# Designing a minibinder for a Lactobacillus DUF3284 protein

The target is a DUF3284 domain-containing protein from Lactobacillus, or possibly one domain of it. Its site combines a helical surface, rich in aromatic, aliphatic and basic side chains, with neighbouring strands and loops.

Target sequence: MRADTLTYRYVYQSPQNKLYQTLLDQQLKYFKYHDANITSLHEGDEISTNLKTKIRNLDSATTIKVTKIVPNKEFQLETHQPGDHNITQTFKFDKNVNGKNELVYSEQTNIKTVRGQSYFFLTALLYKFFYNRGMKKKLQYLDKIALGVA

The starting binder has 70 residues in three helices: SLSKEEKDAQSLLRGKQLVSLIEILDEQGRIEEAMKVTEQLIEEHPEVKKIAEMIYKDLEEDYEEQKARQ

A model of the two together, with the target as the first chain:
Amino acid sequence: MRADTLTYRYVYQSPQNKLYQTLLDQQLKYFKYHDANITSLHEGDEISTNLKTKIRNLDSATTIKVTKIVPNKEFQLETHQPGDHNITQTFKFDKNVNGKNELVYSEQTNIKTVRGQSYFFLTALLYKFFYNRGMKKKLQYLDKIALGVA
Amino acid sequence: SLSKEEKDAQSLLRGKQLVSLIEILDEQGRIEEAMKVTEQLIEEHPEVKKIAEMIYKDLEEDYEEQKARQ
């Protein structure tokens, strides 16, 4: 199992409360897609989903639960995956050491590998590539929405 | 409909999910399934093909060793 925390820091331009609400609105849209009875997000809200692959009947069943809401400051999700694996996703809104408005996104996972060091390096490299680029684009988009320019 | 920016972000974050699934399957000893997900990763994200093929080869070697032990 790998107990890693990956962190992505984003200096945002929109007002903190607007970016926070934009984040929650997008998460609500995603939760509503999987459960139309959800009309607003609350701690404990949970959905079930499945990662689409070309492998028929692959057990990739996933649950996603809202575990923390601190208005304008923190939002947290916990994803449970097959094999008792989980990922905790945390969004924290604060000021950095330079006084800039910063969103700190982190992921903590318990996935391990029993392979040699080079394989682990390669999978970590790919995960981080997608993590950094995907989160950058997502947060830039949300910030544009919160600024009213998207 | 989704903007190009939303589609790009969703595609990249899906790539992250596929890598995670490869790791989960490998950890569970489901090496052949991990190889197939790696092929799907290459199909969806050809920009990482070179590195993903190195992962595939490493999985393939272990798959053949797993089969030889059984």

All structures here, and all verdicts on whether a mutation strengthens, weakens or preserves binding, are computed rather than measured. Each trial mutates the working design, the best binder so far. Mutated residues always belong to the binder, and their contact partners to the target.

Trial 1. Helix 1 takes methionine in place of Leu12, tryptophan in place of Lys16 and threonine in place of Ser20. Leu12 rests against target Phe130, Arg133, Gly134 and Lys137; Lys16 pairs with Glu107 and lies against Tyr127 and Tyr131; Ser20 only grazes the target. Does this variant show enhanced affinity? Prediction: no, greatly diminished. No reliable binding mode emerges. Trading a salt bridge for a bulky ring may hurt, but the mutations cannot be separated.

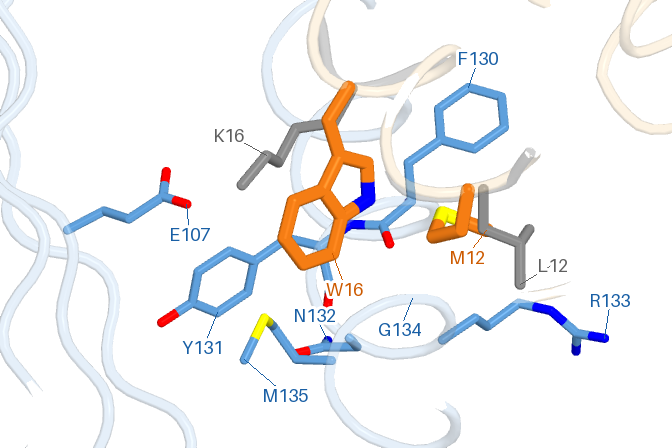
Tryptophan at 16 and methionine at 12 near target Glu107, Phe130 and Tyr131, designs superimposed, with old side chains gray, new ones orange and target residues blue. Here and below, any dashes link polar atoms that lie close in one sampled model; the description keeps to bonds found in a majority of the models.

Trial 2. Helix 1 gets arginine in place of Ser20 and glutamate in place of Gln28. Ser20 brushes target Gln81, Ile111 and Tyr127, while Gln28 brushes Pro82 and Gly83. Should we expect binding to stay intact or change? Prediction: it changes, much for the worse. The binder docks differently, and neither new residue finds a lasting partner.

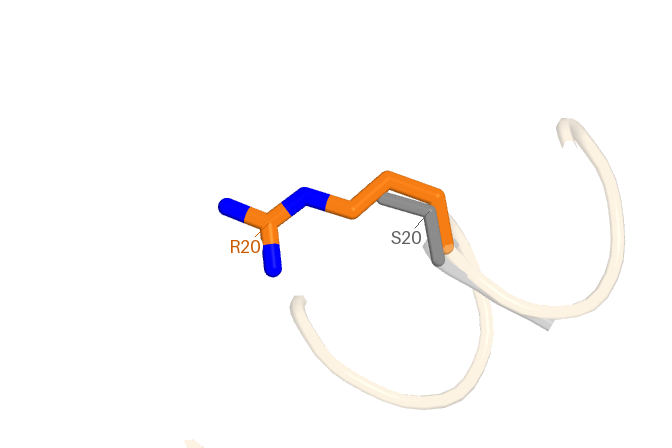
Arginine in place of Ser20, designs superimposed, with no target residue near enough to draw.

Trial 3. Now the only mutation is arginine in place of Ser20, the small residue facing target Gln81, Ile111 and Tyr127. Would this variant lose its grip? Prediction: yes, its grip loosens greatly. The binder again shifts, leaving arginine without a stable contact. Arginine alone is enough to upset this sequence, though the contacts do not reveal why.

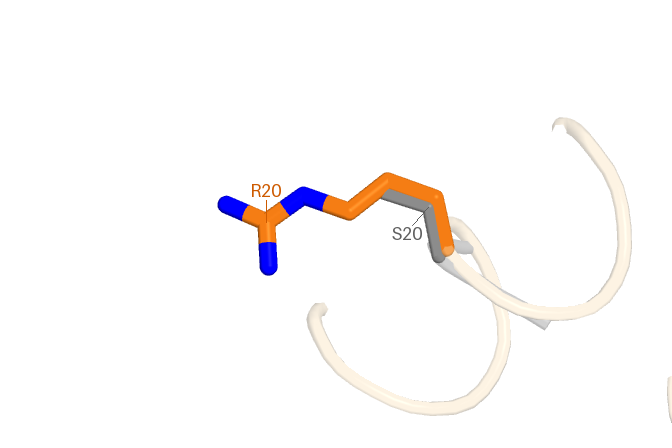
The lone mutation of Ser20 to arginine, designs superimposed, with no target residue in drawing range.

Trial 4. This variant has methionine in place of Arg14, asparagine in place of Arg30 and aspartate in place of Glu47. Arg14, in helix 1, hydrogen-bonds to the backbone of target Lys52. In the binder's loops, Arg30 skims target Leu58 and Asp59, and Glu47 leans on Phe129. True or false: these mutations favor binding. Prediction: false; they strongly disfavor it. The docking becomes uncertain. Methionine cannot make Arg14's hydrogen bond, which is one possible cause.

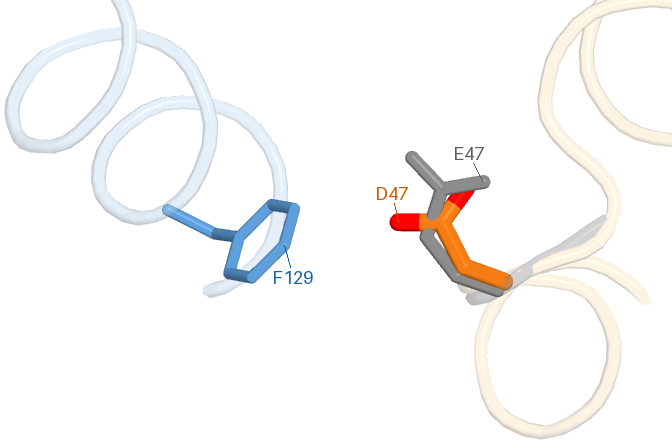
Aspartate in place of Glu47 beside target Phe129, designs superimposed.

Trial 5. Next come phenylalanine in place of Glu5, phenylalanine in place of Leu25 and serine in place of Arg30. Glu5, early in helix 1, forms a salt bridge with target Lys144; the other two lightly touch Leu58. Is affinity enhanced over the working design? Prediction: no, sharply diminished. No convincing complex forms. The lost charge pair or crowding at position 25 could contribute, but neither is tested alone.

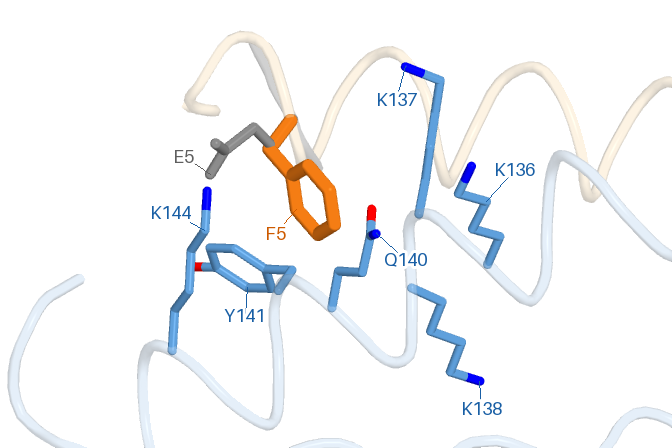
Phenylalanine in place of Glu5 near target Lys137, Tyr141 and Lys144, designs superimposed.

Trial 6. Helix 1 receives valine in place of Leu12 and glycine in place of Glu23. Leu12 covers the target helix around Phe130 and Gly134, while Glu23 pairs with Arg2 and hydrogen-bonds to Thr123. Should we expect binding to hold or change? Prediction: it changes, greatly for the worse. The binder has no dependable placement. Both newcomers are smaller and less suited to helices, so they may weaken helix 1 itself.

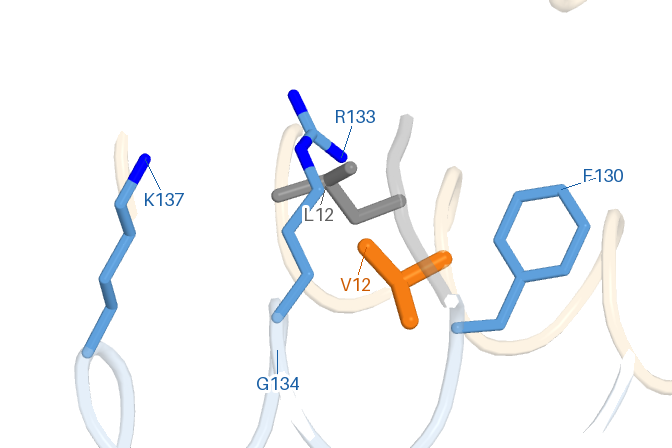
Valine in place of Leu12 beside target Phe130, Arg133, Gly134 and Lys137.

Trial 7. The mutations are asparagine in place of Ser20, valine in place of Ile55 and lysine in place of Arg69. Ser20 makes only glancing contact. In helix 3, Ile55 nestles against target Tyr119, Leu122, Thr123 and Leu126, and Arg69 has no regular partner. Would the grip weaken? Prediction: yes, severely. The binding mode is unresolved. Valine may underfill the hydrophobic patch, though its companions could equally be responsible.

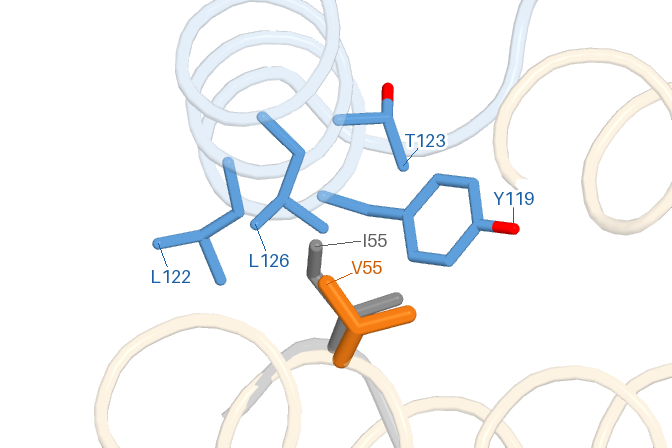
Valine in place of binder Ile55 near target Tyr119, Leu122, Thr123 and Leu126.

Trial 8. This trial puts aspartate in place of Glu23, valine in place of Ile31 and isoleucine in place of Val48. Glu23 engages target Arg2 and Thr123; Ile31, in helix 2, grazes Arg115; and Val48, in a loop, sits against Leu126, Phe129 and Phe130. True or false: this set favors binding. Prediction: true, and it becomes the working design. Asp23 makes only faint contacts, and binder Asp26 loses its hydrogen bond to target Tyr119. Val31 and Ile48 keep their predecessors' partners. Isoleucine may fill the aromatic patch better, but the credit belongs to the set.

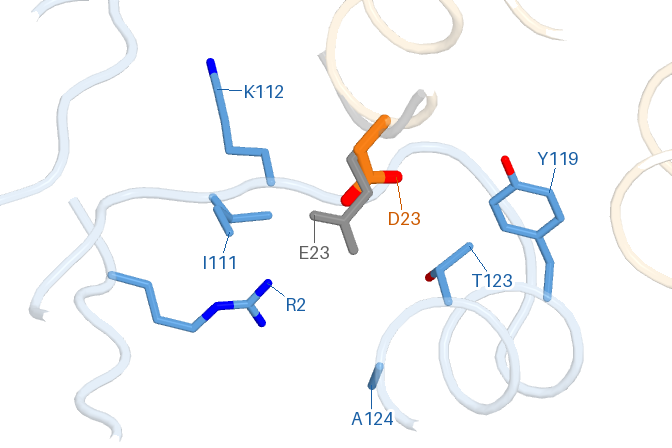
Aspartate in place of Glu23 among target Arg2, Ile111, Lys112, Tyr119 and Thr123.

Trial 9. Here we have leucine in place of Glu27 and methionine in place of Ile55. Glu27, late in helix 1, hydrogen-bonds to target His85 and touches Lys112, while Ile55 occupies the patch from Tyr119 to Leu126. Does the variant show enhanced affinity? Prediction: no, comparable, so the working design stays. Leu27 lies against His85 and Lys112 without the hydrogen bond, and Met55 keeps the same partners. Hydrophobic contact seems to suffice at both positions, at least in combination.

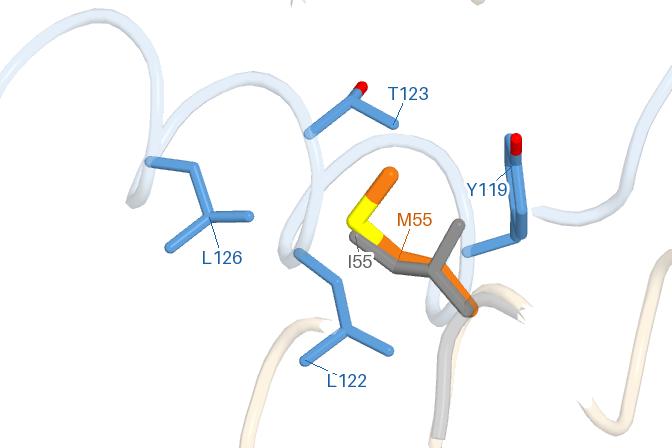
Methionine in place of binder Ile55 beside target Tyr119, Leu122, Thr123 and Leu126.

Trial 10. Helix 1 takes aspartate in place of Leu25, which now rests against target Leu58. Should we expect binding to survive unchanged? Prediction: it changes, far for the worse. No trustworthy docking remains. A short, charged side chain is probably a poor neighbour for the target's leucine, and may also disturb the binder's fold.

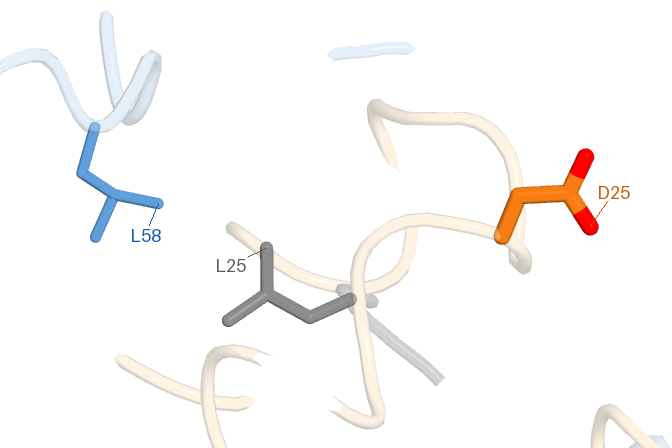
Aspartate in place of Leu25 near target Leu58, designs superimposed.

Trial 11. One helical turn earlier comes alanine in place of Leu21, which contacts target Leu51. Would the binder lose its grip? Prediction: yes, to a large degree. Its position on the target becomes uncertain. Alanine suits helices, so the likelier cause is missing hydrophobic bulk against this target loop.

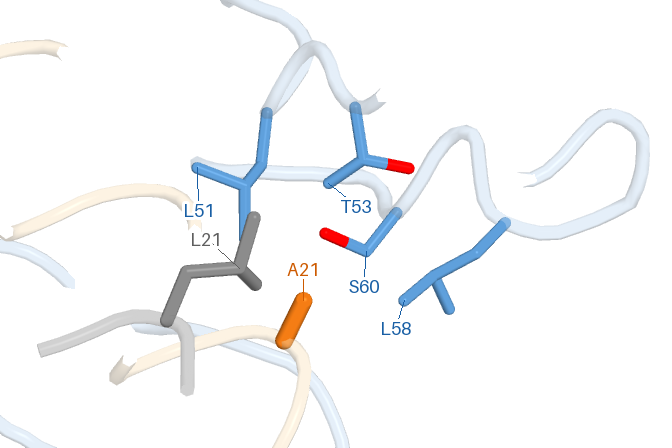
Alanine in place of Leu21 near target Leu51, Thr53, Leu58 and Ser60.

Trial 12. The working design receives arginine in place of Ser20, which here skims target Gln81 and Tyr127. True or false: this favors binding. Prediction: true, and the mutation is kept. Arg20 hydrogen-bonds to target Gln81, Thr109 and the backbone of Asn86, and lies along Ile87 and Ile111. Its length apparently lets it reach strands that serine cannot. The same mutation fares badly in trial 3, so its value depends on the intervening changes at binder positions 23, 31 and 48. The shorter Asp23 might make room, but that is untested.

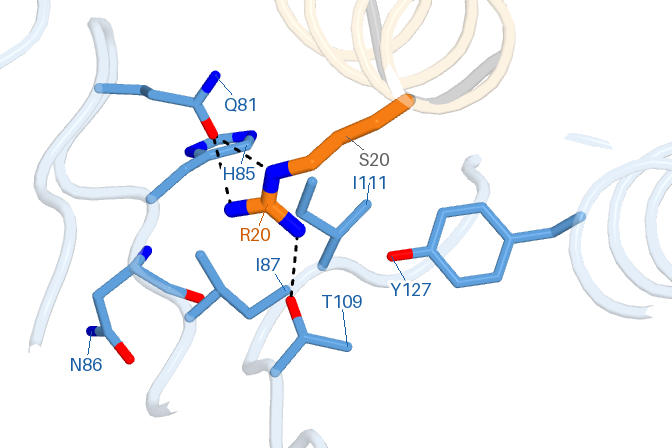
Arginine in place of Ser20 among target Gln81, Asn86, Ile87, Thr109 and Ile111.

Trial 13. Next is alanine in place of Arg20, whose tip bonds to target Gln81, Asn86 and Thr109. Is affinity enhanced? Prediction: no, diminished. Ala20 merely brushes target Tyr127, and binder Gln28 loses touch with target Pro82. This supports the idea that arginine's reach and hydrogen bonds matter in this sequence.

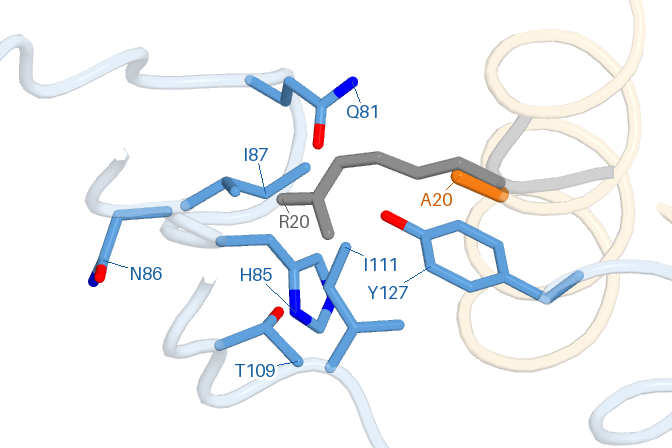
Alanine in place of Arg20 near target Gln81, Asn86, Thr109 and Tyr127.

Trial 14. Helix 1 gets phenylalanine in place of Leu12, the neighbour of target Phe130, Arg133, Gly134 and Lys137. Should we expect binding to stay intact or change? Prediction: it stays intact, and leucine remains. Phe12 keeps those partners and adds Phe129, while binder Glu27 fits less closely against target His85. There seems to be room for a ring, but no net reward.

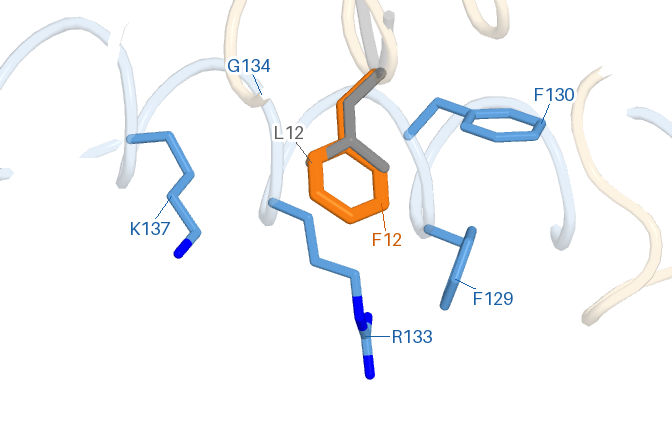
Phenylalanine in place of Leu12 beside target Phe129, Phe130, Arg133, Gly134 and Lys137.

Trial 15. This variant has aspartate in place of Glu27, which touches and hydrogen-bonds to target His85. Would its grip loosen? Prediction: no, it stays about the same, and glutamate remains. Asp27 preserves both interactions. Binder Asp23 gains hydrogen bonds to target Tyr119 and Thr123, while binder Asp58 loses its salt bridge to target Arg115. These shifts may cancel.

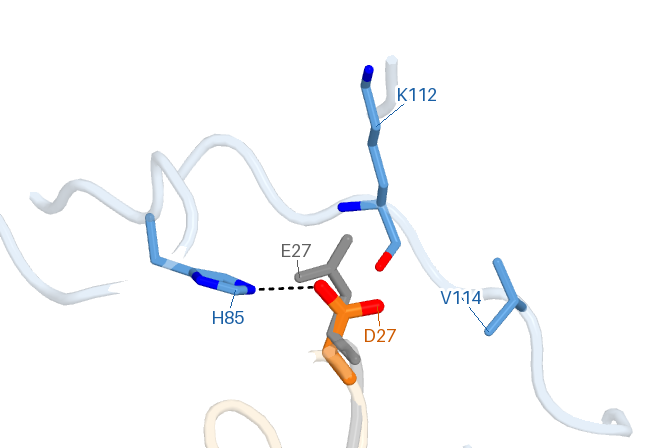
Aspartate in place of Glu27 near target His85, Lys112 and Val114.

Trial 16. Helix 2 takes leucine in place of Gln40, which lies against target Thr53 and Lys54 and hydrogen-bonds to the latter's backbone. True or false: this favors binding. Prediction: false; binding is essentially unaffected, and the mutation is dropped. Leu40 touches only Thr53, and binder Glu43 loses its salt bridge to target Lys54. These polar links appear dispensable, or else leucine's packing offsets their loss.

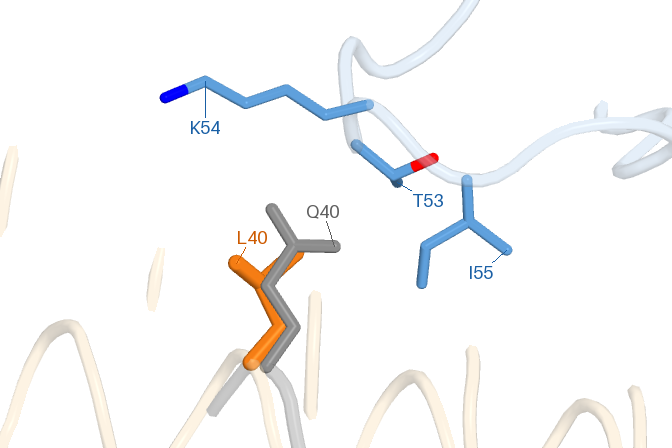
Leucine in place of Gln40 beside target Thr53, Lys54 and Ile55.

Trial 17. Helix 1 receives threonine in place of Ile24, which sits among target Gln81, His85 and Ile111. Does the variant show enhanced affinity? Prediction: no, diminished. Thr24 gains a hydrogen bond to His85 but gives up the other partners, and binder Arg20 loses its hold on target Gln81. Isoleucine's bulk probably both fills this space and supports the arginine.

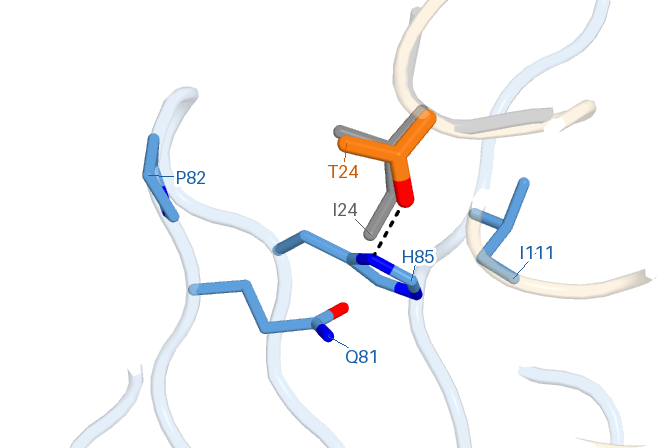
Threonine in place of Ile24 among target Gln81, Pro82, His85 and Ile111.

Trial 18. This trial puts tyrosine in place of Glu6 and asparagine in place of Gln40. Glu6, early in helix 1, touches and hydrogen-bonds to target Tyr141, while Gln40 contacts Thr53 and Lys54. Should we expect binding to stay intact or change? Prediction: it changes for the better, and both mutations are kept. Tyr6 rests against Tyr141 without the hydrogen bond. Asn40 releases Thr53 but retains the backbone bond to Lys54, and binder Glu43 settles against that lysine. Aromatic contact or a snugger fit at the loop could explain the gain; neither mutation is isolated.

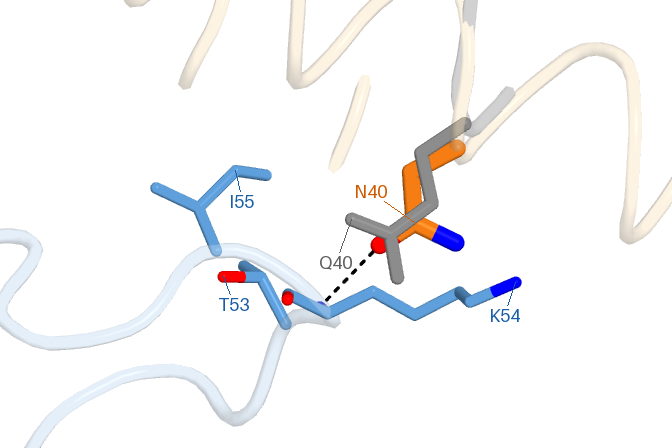
Asparagine in place of Gln40 beside target Thr53, Lys54 and Ile55.

The best design overall comes from trial 18: SLSKEYKDAQSLLRGKQLVRLIDILDEQGRVEEAMKVTENLIEEHPEIKKIAEMIYKDLEEDYEEQKARQ

It carries Tyr6, Arg20, Asp23, Val31, Asn40 and Ile48. It is predicted to bind far better than the starting design, with a confidently modelled interface.

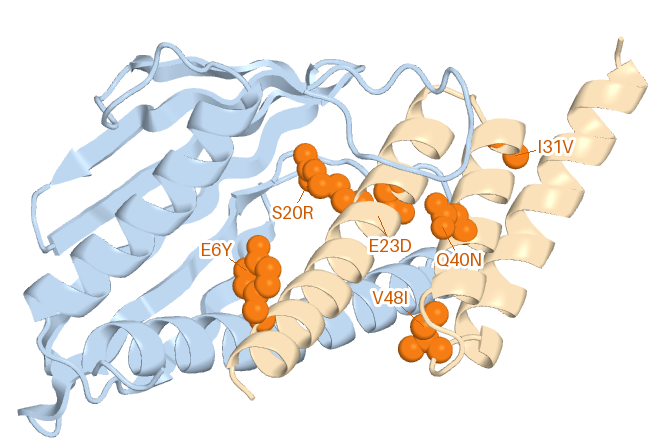
The final complex, target pale blue and binder pale orange, with side chains that differ from the start as orange spheres.

What does this target want? The predictions favor broad hydrophobic coverage of its helical surface from Tyr119 to Met135, supplied by binder Leu12, Leu13, Val19, Ile48, Ile51 and Ile55. Binder Leu21 and Leu25 cover target Leu51 and Leu58, and Ile24 fills the space beside His85. Those three have the most direct support: making each smaller or polar weakens predicted binding.

The favored polar anchor is binder Arg20, bonding to target Gln81, Asn86 and Thr109, though it helps only in a design already carrying Asp23, Val31 and Ile48. The modelled complex also pairs binder Lys16 with target Glu107, and sets the binder's acidic residues against target Lys54, Arg115 and Lys144, although these pairs are not tested individually. Binder Tyr6 and Asn40 are favored together, and positions 12, 27 and 40 allow some variety.

The predictions argue against trimming or charging the hydrophobic contacts, trading Ile24's bulk for a hydrogen bond, and assuming that a mutation behaves the same way in every sequence.